# Mutating a minibinder against a cysteine-rich VLP domain

The target is a cysteine-rich VLP domain-containing protein from an Oscillospiraceae bacterium.

Target sequence: MIRLTSGQTVRVRRMVRKLCANCDEDRNCLLLENGETQRCVQLISRYGVYCKYFLEAVLPVDRELFAQIMEHNI

Starting minibinder: GLKKLLEEVLKIASKVMEKAKGSPEIEKIASLIYENTLKLAKKIMNISDDEKSRKKIEKKIEKILKKNKKAFKILEKILSN

A model of the two together, with the target as the first chain:
């Protein structure tokens, strides 16, 4: 499980809003197949990375933050 | 419009993916974003059938395409340095 500090949680949430193309203006995820009203897991969760697309396609765009998070996780 | 923005995003995506051929980690990131952009393009092609909500859908997709464009530009800068 990938864990975040509170500061990293703030930065991750900001990255979702700015860079995750699957997150709409209402903070819902467009990748979900039924697509209805389900909130982005990264915006409602604290202290963790739970979304695979975010982990693989969005977070690594910020090389410094990605390295910090991965350095202190398994 | 949306088609012009999509063309711009696909153009920078192709440029980034070409530059990333020597950087497997960056190439993987770029290909994932590229595949997501193609998924959005398919959704754009289906918008024309619903005039009543079309403007809201088009604005939503426009913002999504701008996010992908920003991500590709960041990757391009990383590859250029």
């Amino acid at each position: 499980m990938i864990r975040l500090t509170s500061g990293q949680t703030v930065r991750v949430r900001r990255m979702v809003r700015k860079l995750c193309a699957n997150c709409d203006e209402d903070r819902n995820c467009l990748l979900l197949e039924n697509g209805e009203t389900q909130r982005c897991v990264q915006l409602i969760s604290r202290y963790g990375v739970y979304c695979k697309y975010f982990l693989e396609a969005v977070l690594p765009v910020d090389r410094e933050l990605f390295a910090q998070i991965m350095e202190h996780n398994i | 419009g949306l088609k012009k923005l999509l063309e711009e995003v696909l153009k920078i995506a192709s440029k980034v993916m070409e530059k990333a051929k020597g950087s497997p980690e960056i190439e993987k990131i770029a290909s994932l974003i590229y595949e997501n952009t193609l998924k959005l393009a398919k959704k754009i092609m289906n918008i024309s059938d619903d005039e009543k909500s079309r403007k809201k859908i088009e604005k939503k997709i426009e913002k999504i395409l701008k996010k992908n464009k920003k991500a590709f530009k960041i990757l391009e800068k990383i590859l250029s340095n």

All structures and binding changes described here are computational predictions, not experimental observations.

Design 1. The starting binder, our first baseline, receives E25M, N36S, K60M and I64V, and is predicted to bind much more weakly. In the baseline, binder E25 and K60 form salt bridges with target R63 and D24, respectively. Binder N36 hydrogen-bonds to target N22 and lies against Y53, while binder I64 rests on target A21 and L30. Methionine cannot form a salt bridge, and serine and valine are shorter than the residues they replace. The mutant cannot be placed reliably on the target, and the blame cannot be pinned on one mutation.

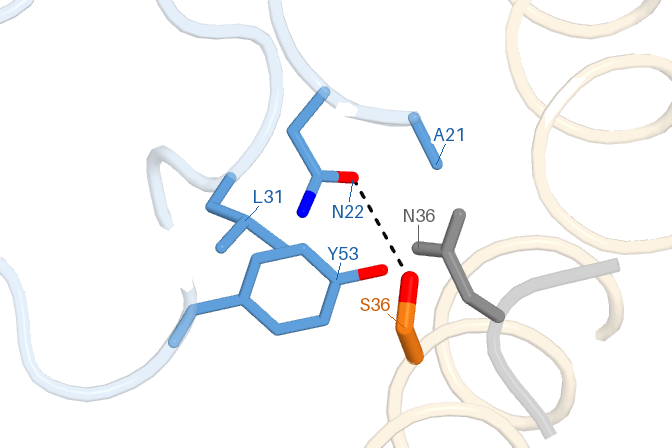
N36S near target A21, N22, L31 and Y53, with the old side chain in gray, the new one in orange and target residues in blue. Dashes in these pictures mark polar contacts in a single prediction; the text goes by what most predictions agree on, which may be fewer bonds.

Design 2. E25I, in the binder's second helix, is predicted to be strongly deleterious. The glutamate pairs with target R63, whereas isoleucine has no charge to offer the arginine. No dependable binding mode emerges, which suggests that this pairing helps hold the binder in place.

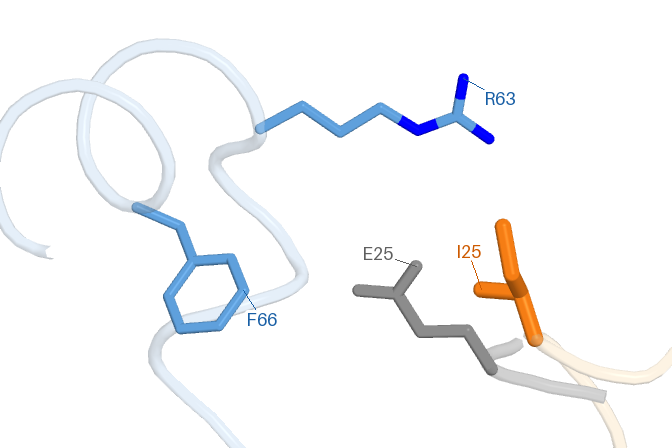
E25I with target R63 and F66.

Design 3. With L32F, the binder is expected to be a far weaker one. Binder L32 sits against E56 and A57 on a target helix. Phenylalanine is also hydrophobic, but its ring is larger and more rigid. The modelled complex becomes uncertain, perhaps because the ring does not fit so close to the helix.

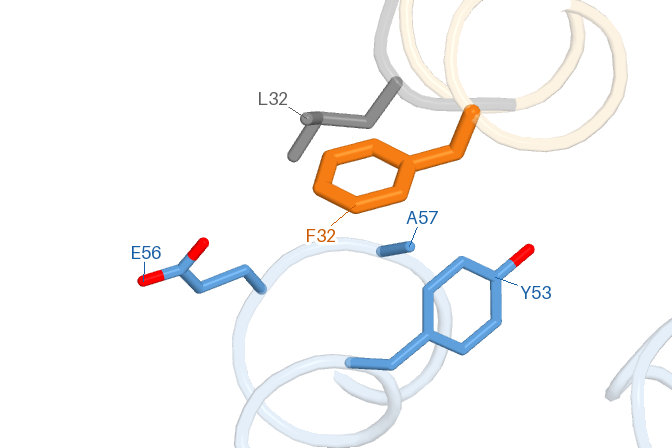
L32F with target Y53, E56 and A57.

Design 4. L75F, in the binder's third helix, is predicted to be very harmful. The leucine only grazes target V61, so a larger side chain might seem a way to extend the contact. Yet the mutant finds no convincing position on the target, a loss that so slight a contact does not explain.

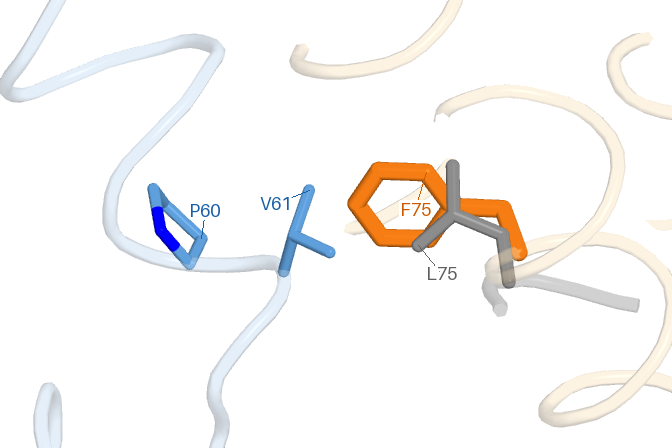
L75F with target P60 and V61.

Design 5. Combining L32R, N36K, K63N and I78V gives a design predicted to bind far more weakly. Positive charges replace both the leucine against target E56 and A57 and the asparagine bonded to target N22. Binder K63 gives up the charge that pairs with target E25, and binder I78, which leans on target R63, is shortened. With no trustworthy complex to inspect, any of these changes could be responsible.

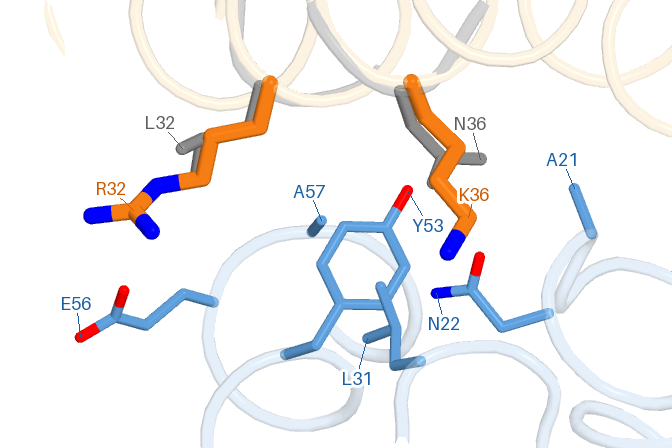
N36K and L32R with target A21, N22, L31, Y53, E56 and A57.

Design 6. The single mutation L75M is predicted to be strongly deleterious. Methionine is flexible and close to leucine in size, yet exchanging the light touch on target V61 leaves the binder's placement unresolved. Since phenylalanine also fares badly, bulk alone is an unlikely cause. Leucine's particular shape may matter, possibly for the binder's own packing.

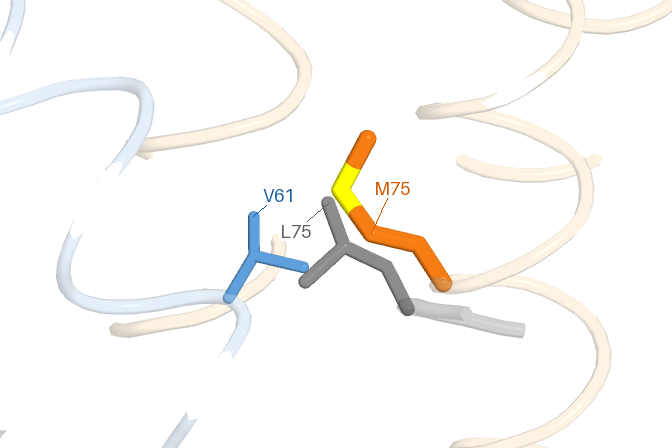
L75M with target V61.

Design 7. I29V, L32F, K43I and I78T together are expected to make a much weaker binder. Binder I29 covers target A57 and P60, K43 brushes target L30, and I78 meets target R63. The new contacts are unknown because the binding mode is uncertain. L32F is already predicted to be very harmful alone, so this result says little about the other three mutations.

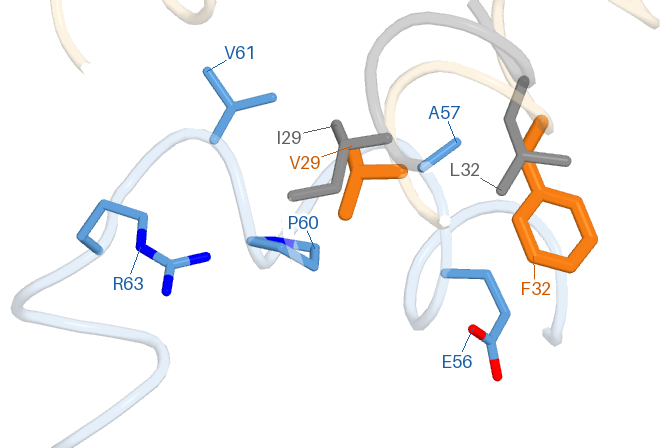
I29V and L32F with target E56, A57, P60, V61 and R63.

Design 8. A design carrying E25D, I29L, K70Y and I74V is predicted to bind much more weakly. Aspartate keeps the negative charge but has less reach toward target R63. The other mutations reshape the side chains that meet target A57 and P60 (binder position 29), L19 (position 70), and L19 and V61 (position 74). No reliable complex results. Three of these mutations look conservative, but similar chemistry does not guarantee a similar fit.

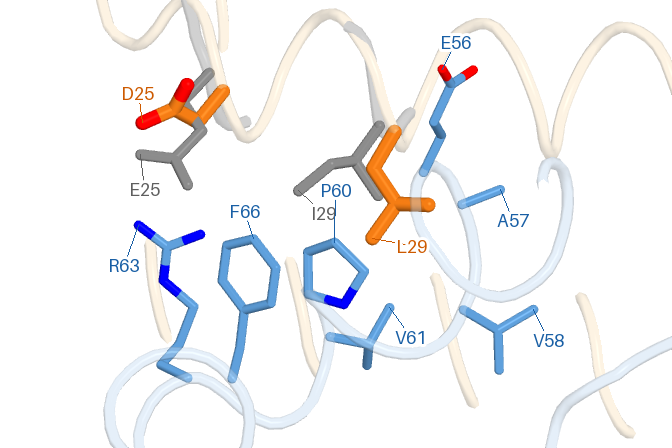
I29L and E25D with target E56, A57, V58, P60, V61, R63 and F66.

Design 9. I44L is predicted to be beneficial and becomes part of the baseline. Neither residue keeps up any contact with the target, so the interface does not explain the gain. Leucine generally favors helices more than the beta-branched isoleucine does, and it may steady the binder's second helix.

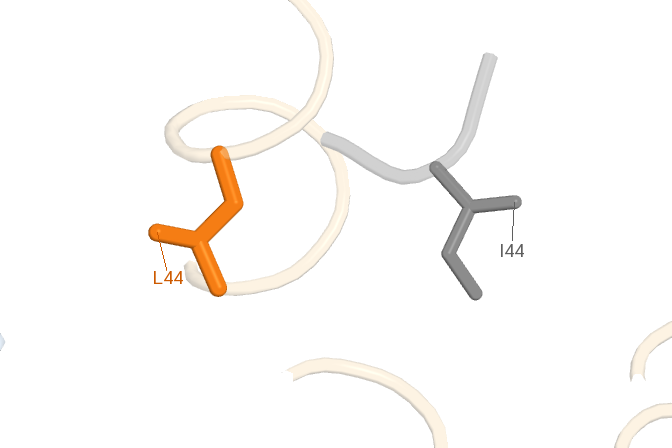
I44L, with no target residue close enough to be drawn.

Design 10. Adding K63R gives a design predicted to bind more tightly, and it is the new baseline. The lysine lies against target E25 and forms a salt bridge with it. The arginine instead hydrogen-bonds to the backbone of target C23 and rests along D24 and E25. Nearby, binder K60 gains salt bridges to those two acidic residues relative to design 9, and binder K43 reaches target E33. Arginine's broad guanidinium group may suit this loop by engaging the backbone while leaving the carboxylates to K60.

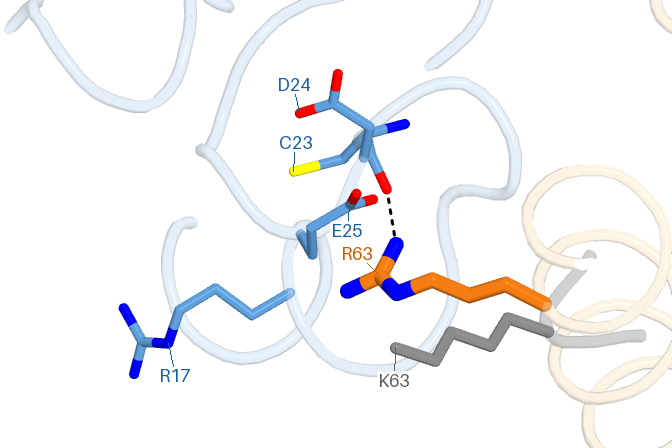
K63R with target R17, C23, D24 and E25.

Design 11. The set I26L, I33L, K67R and N68D is predicted to be harmful. Binder K67 hydrogen-bonds to the backbone of target R17, C20 and C23 and nestles against K18 through A21, and arginine keeps all of this. Binder position 26 still skims target R63, position 33 settles onto target A57, and position 68 loses a faint contact with target L19. Binder L75 also moves against target V61. These small changes do not account for the loss, and similar contacts evidently need not mean similar predicted affinity.

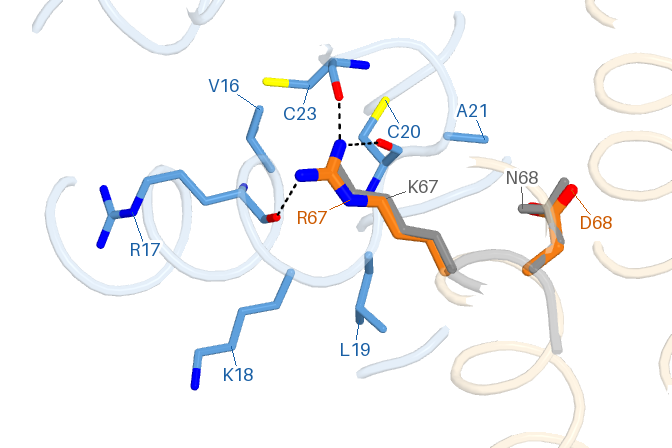
K67R and N68D with target V16, R17, K18, L19, C20, A21 and C23.

Design 12. I74K is expected to yield a far weaker binder. Like the isoleucine, the lysine contacts target L19 and V61, but it brings a charge to a hydrophobic patch. The cost of shielding that charge from water is a likely cause. Elsewhere, binder L75 gains contact with target V61, and binder K43 loses a hydrogen bond to the backbone of target E33.

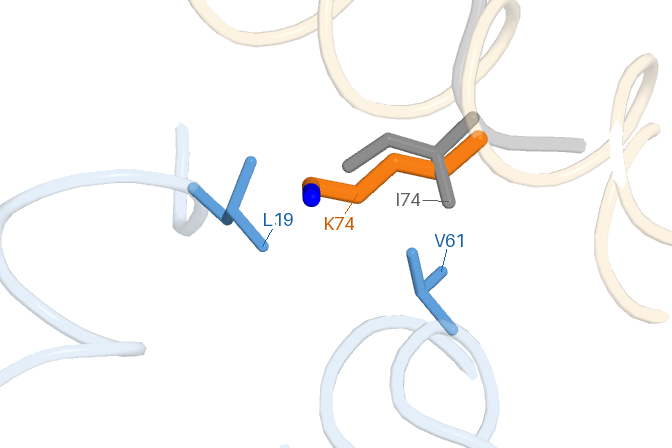
I74K with target L19 and V61.

Design 13. K70Y is predicted to be neutral, and the baseline keeps its lysine. Both side chains lie against target L19, although binder K67 loses its own contact with that leucine in the mutant. A lysine's carbon chain and a tyrosine's ring seem to cover this spot about equally well. The result also makes K70Y a less likely culprit in design 8.

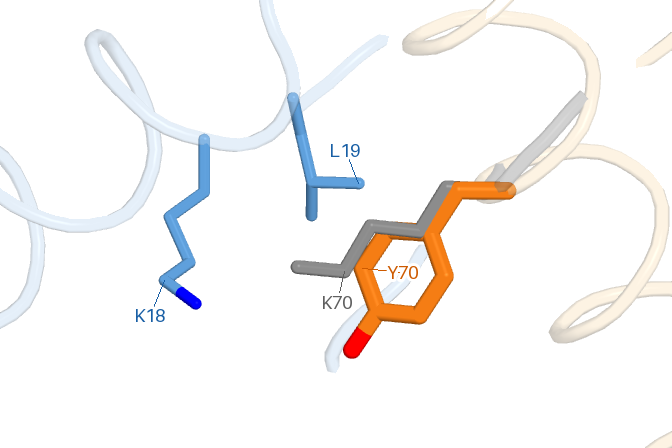
K70Y with target K18 and L19.

Design 14. With N36E, K60V, K67R and K70M, the design is predicted to bind far more weakly. Baseline N36 hydrogen-bonds to target N22 and Y53, and glutamate cannot donate hydrogen bonds as an amide does. Valine at binder position 60 cannot pair with target D24 and E25. The other two mutations alter residues beside target L19. The binder has no well-defined placement, and the lost polar interactions are plausible but unproven causes.

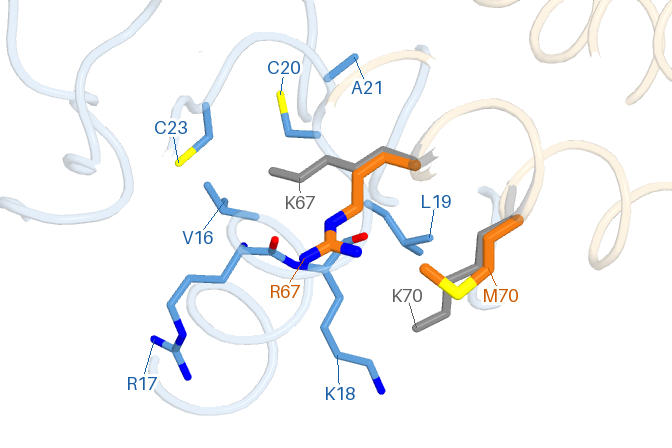
K67R and K70M with target V16, R17, K18, L19, C20, A21 and C23.

Design 15. I29L, L44F, I64L and I74L are together predicted to be very harmful. The binder shifts across the target. Its residue 29 leaves target A57 and P60 for L19, V58 and V61, residue 64 trades target A21 for D24, and residue 74 trades target V61 for K18. Position 44 stays out of contact. Binder N36 loses its hydrogen bonds to target N22 and Y53, and binder L32 parts from target E56. New contacts, such as binder I26 on target V61, apparently do not compensate. Even swaps among hydrophobic residues can change how helices seat.

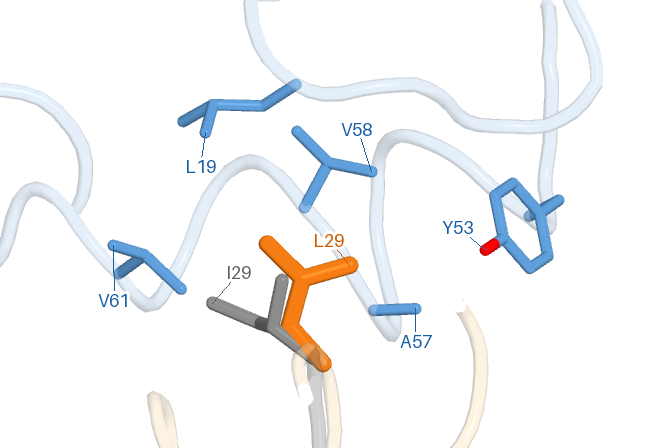
I29L with target L19, Y53, A57, V58 and V61.

Design 16. The combination G1S, I29A, L40F and I64A is expected to be a stronger binder, and all four mutations are kept. Binder A29 still meets target A57 and P60, while A64 keeps target A21 but lets go of L30. Binder F40 retains the leucine's contacts with target A21 and L30 and exchanges N22 for target L32. Position 1 lies outside the interface. Binder K28 gains a salt bridge to target E56, and binder E25 and I26 come against target F66 and R63, respectively. Binder N36 loses its hydrogen bond to target Y53, and binder K43 loses those to the backbone of target L30 and L31. The alanines may let the helices sit closer while phenylalanine fills space near L30, but no mutation is tested alone.

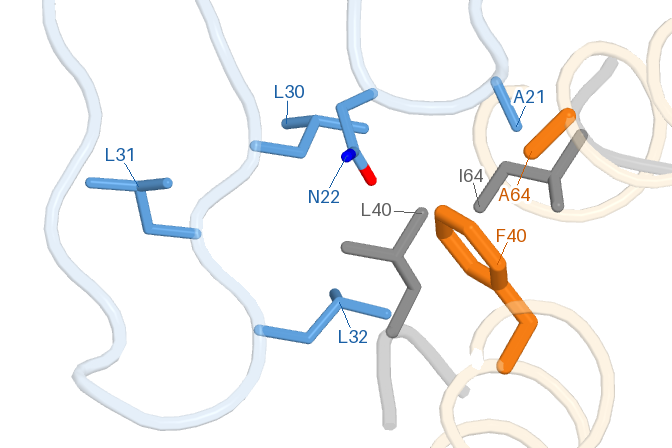
L40F and I64A with target A21, N22, L30, L31 and L32.

Design 16 is the best overall and is predicted to bind much more tightly than the start, with a confidently modelled interface. It carries G1S, I29A, L40F, I44L, K63R and I64A.

Final minibinder: SLKKLLEEVLKIASKVMEKAKGSPEIEKAASLIYENTLKFAKKLMNISDDEKSRKKIEKKIERALKKNKKAFKILEKILSN

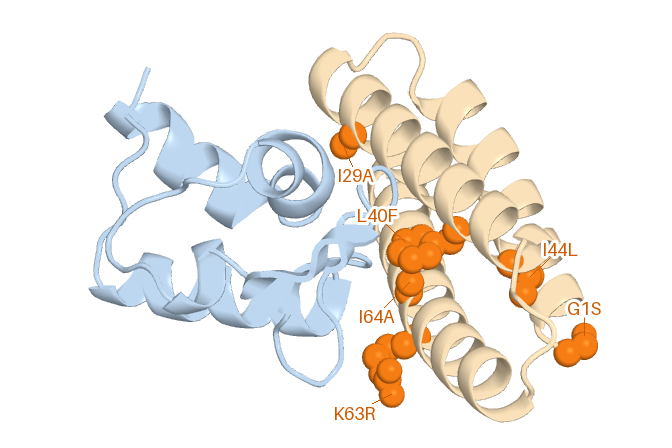
The final complex, with the target in pale blue, the binder in pale orange and side chains that differ from the start as orange spheres.

The predictions favor a binder whose second and third helices present closely fitted hydrophobic residues. Binder L32 suits target E56 and A57, while I74 and L75 suit the patch formed by target L19 and V61. Alanines at binder positions 29 and 64, with phenylalanine at 40 against target A21, L30 and L32, are favored as a set. Leucine is preferred to isoleucine at binder position 44, away from the interface, and position 70 accepts lysine or tyrosine.

The favored polar residues complement the target's charges and exposed backbone. Binder E25 pairs with target R63, K28 with target E56, K39 with target E33, and K60 with target D24 and E25. Arginine is preferred at binder position 63, although its bond to target C23 is not evident in the final model. Binder N36 bonds to target N22, and K67 to the backbone of target R17, C20 and C23. Both are worth keeping, though neither is mutated alone. The predictions argue against removing the charge at binder position 25, placing phenylalanine at 32, putting a charge at 74, or replacing L75 with phenylalanine or methionine.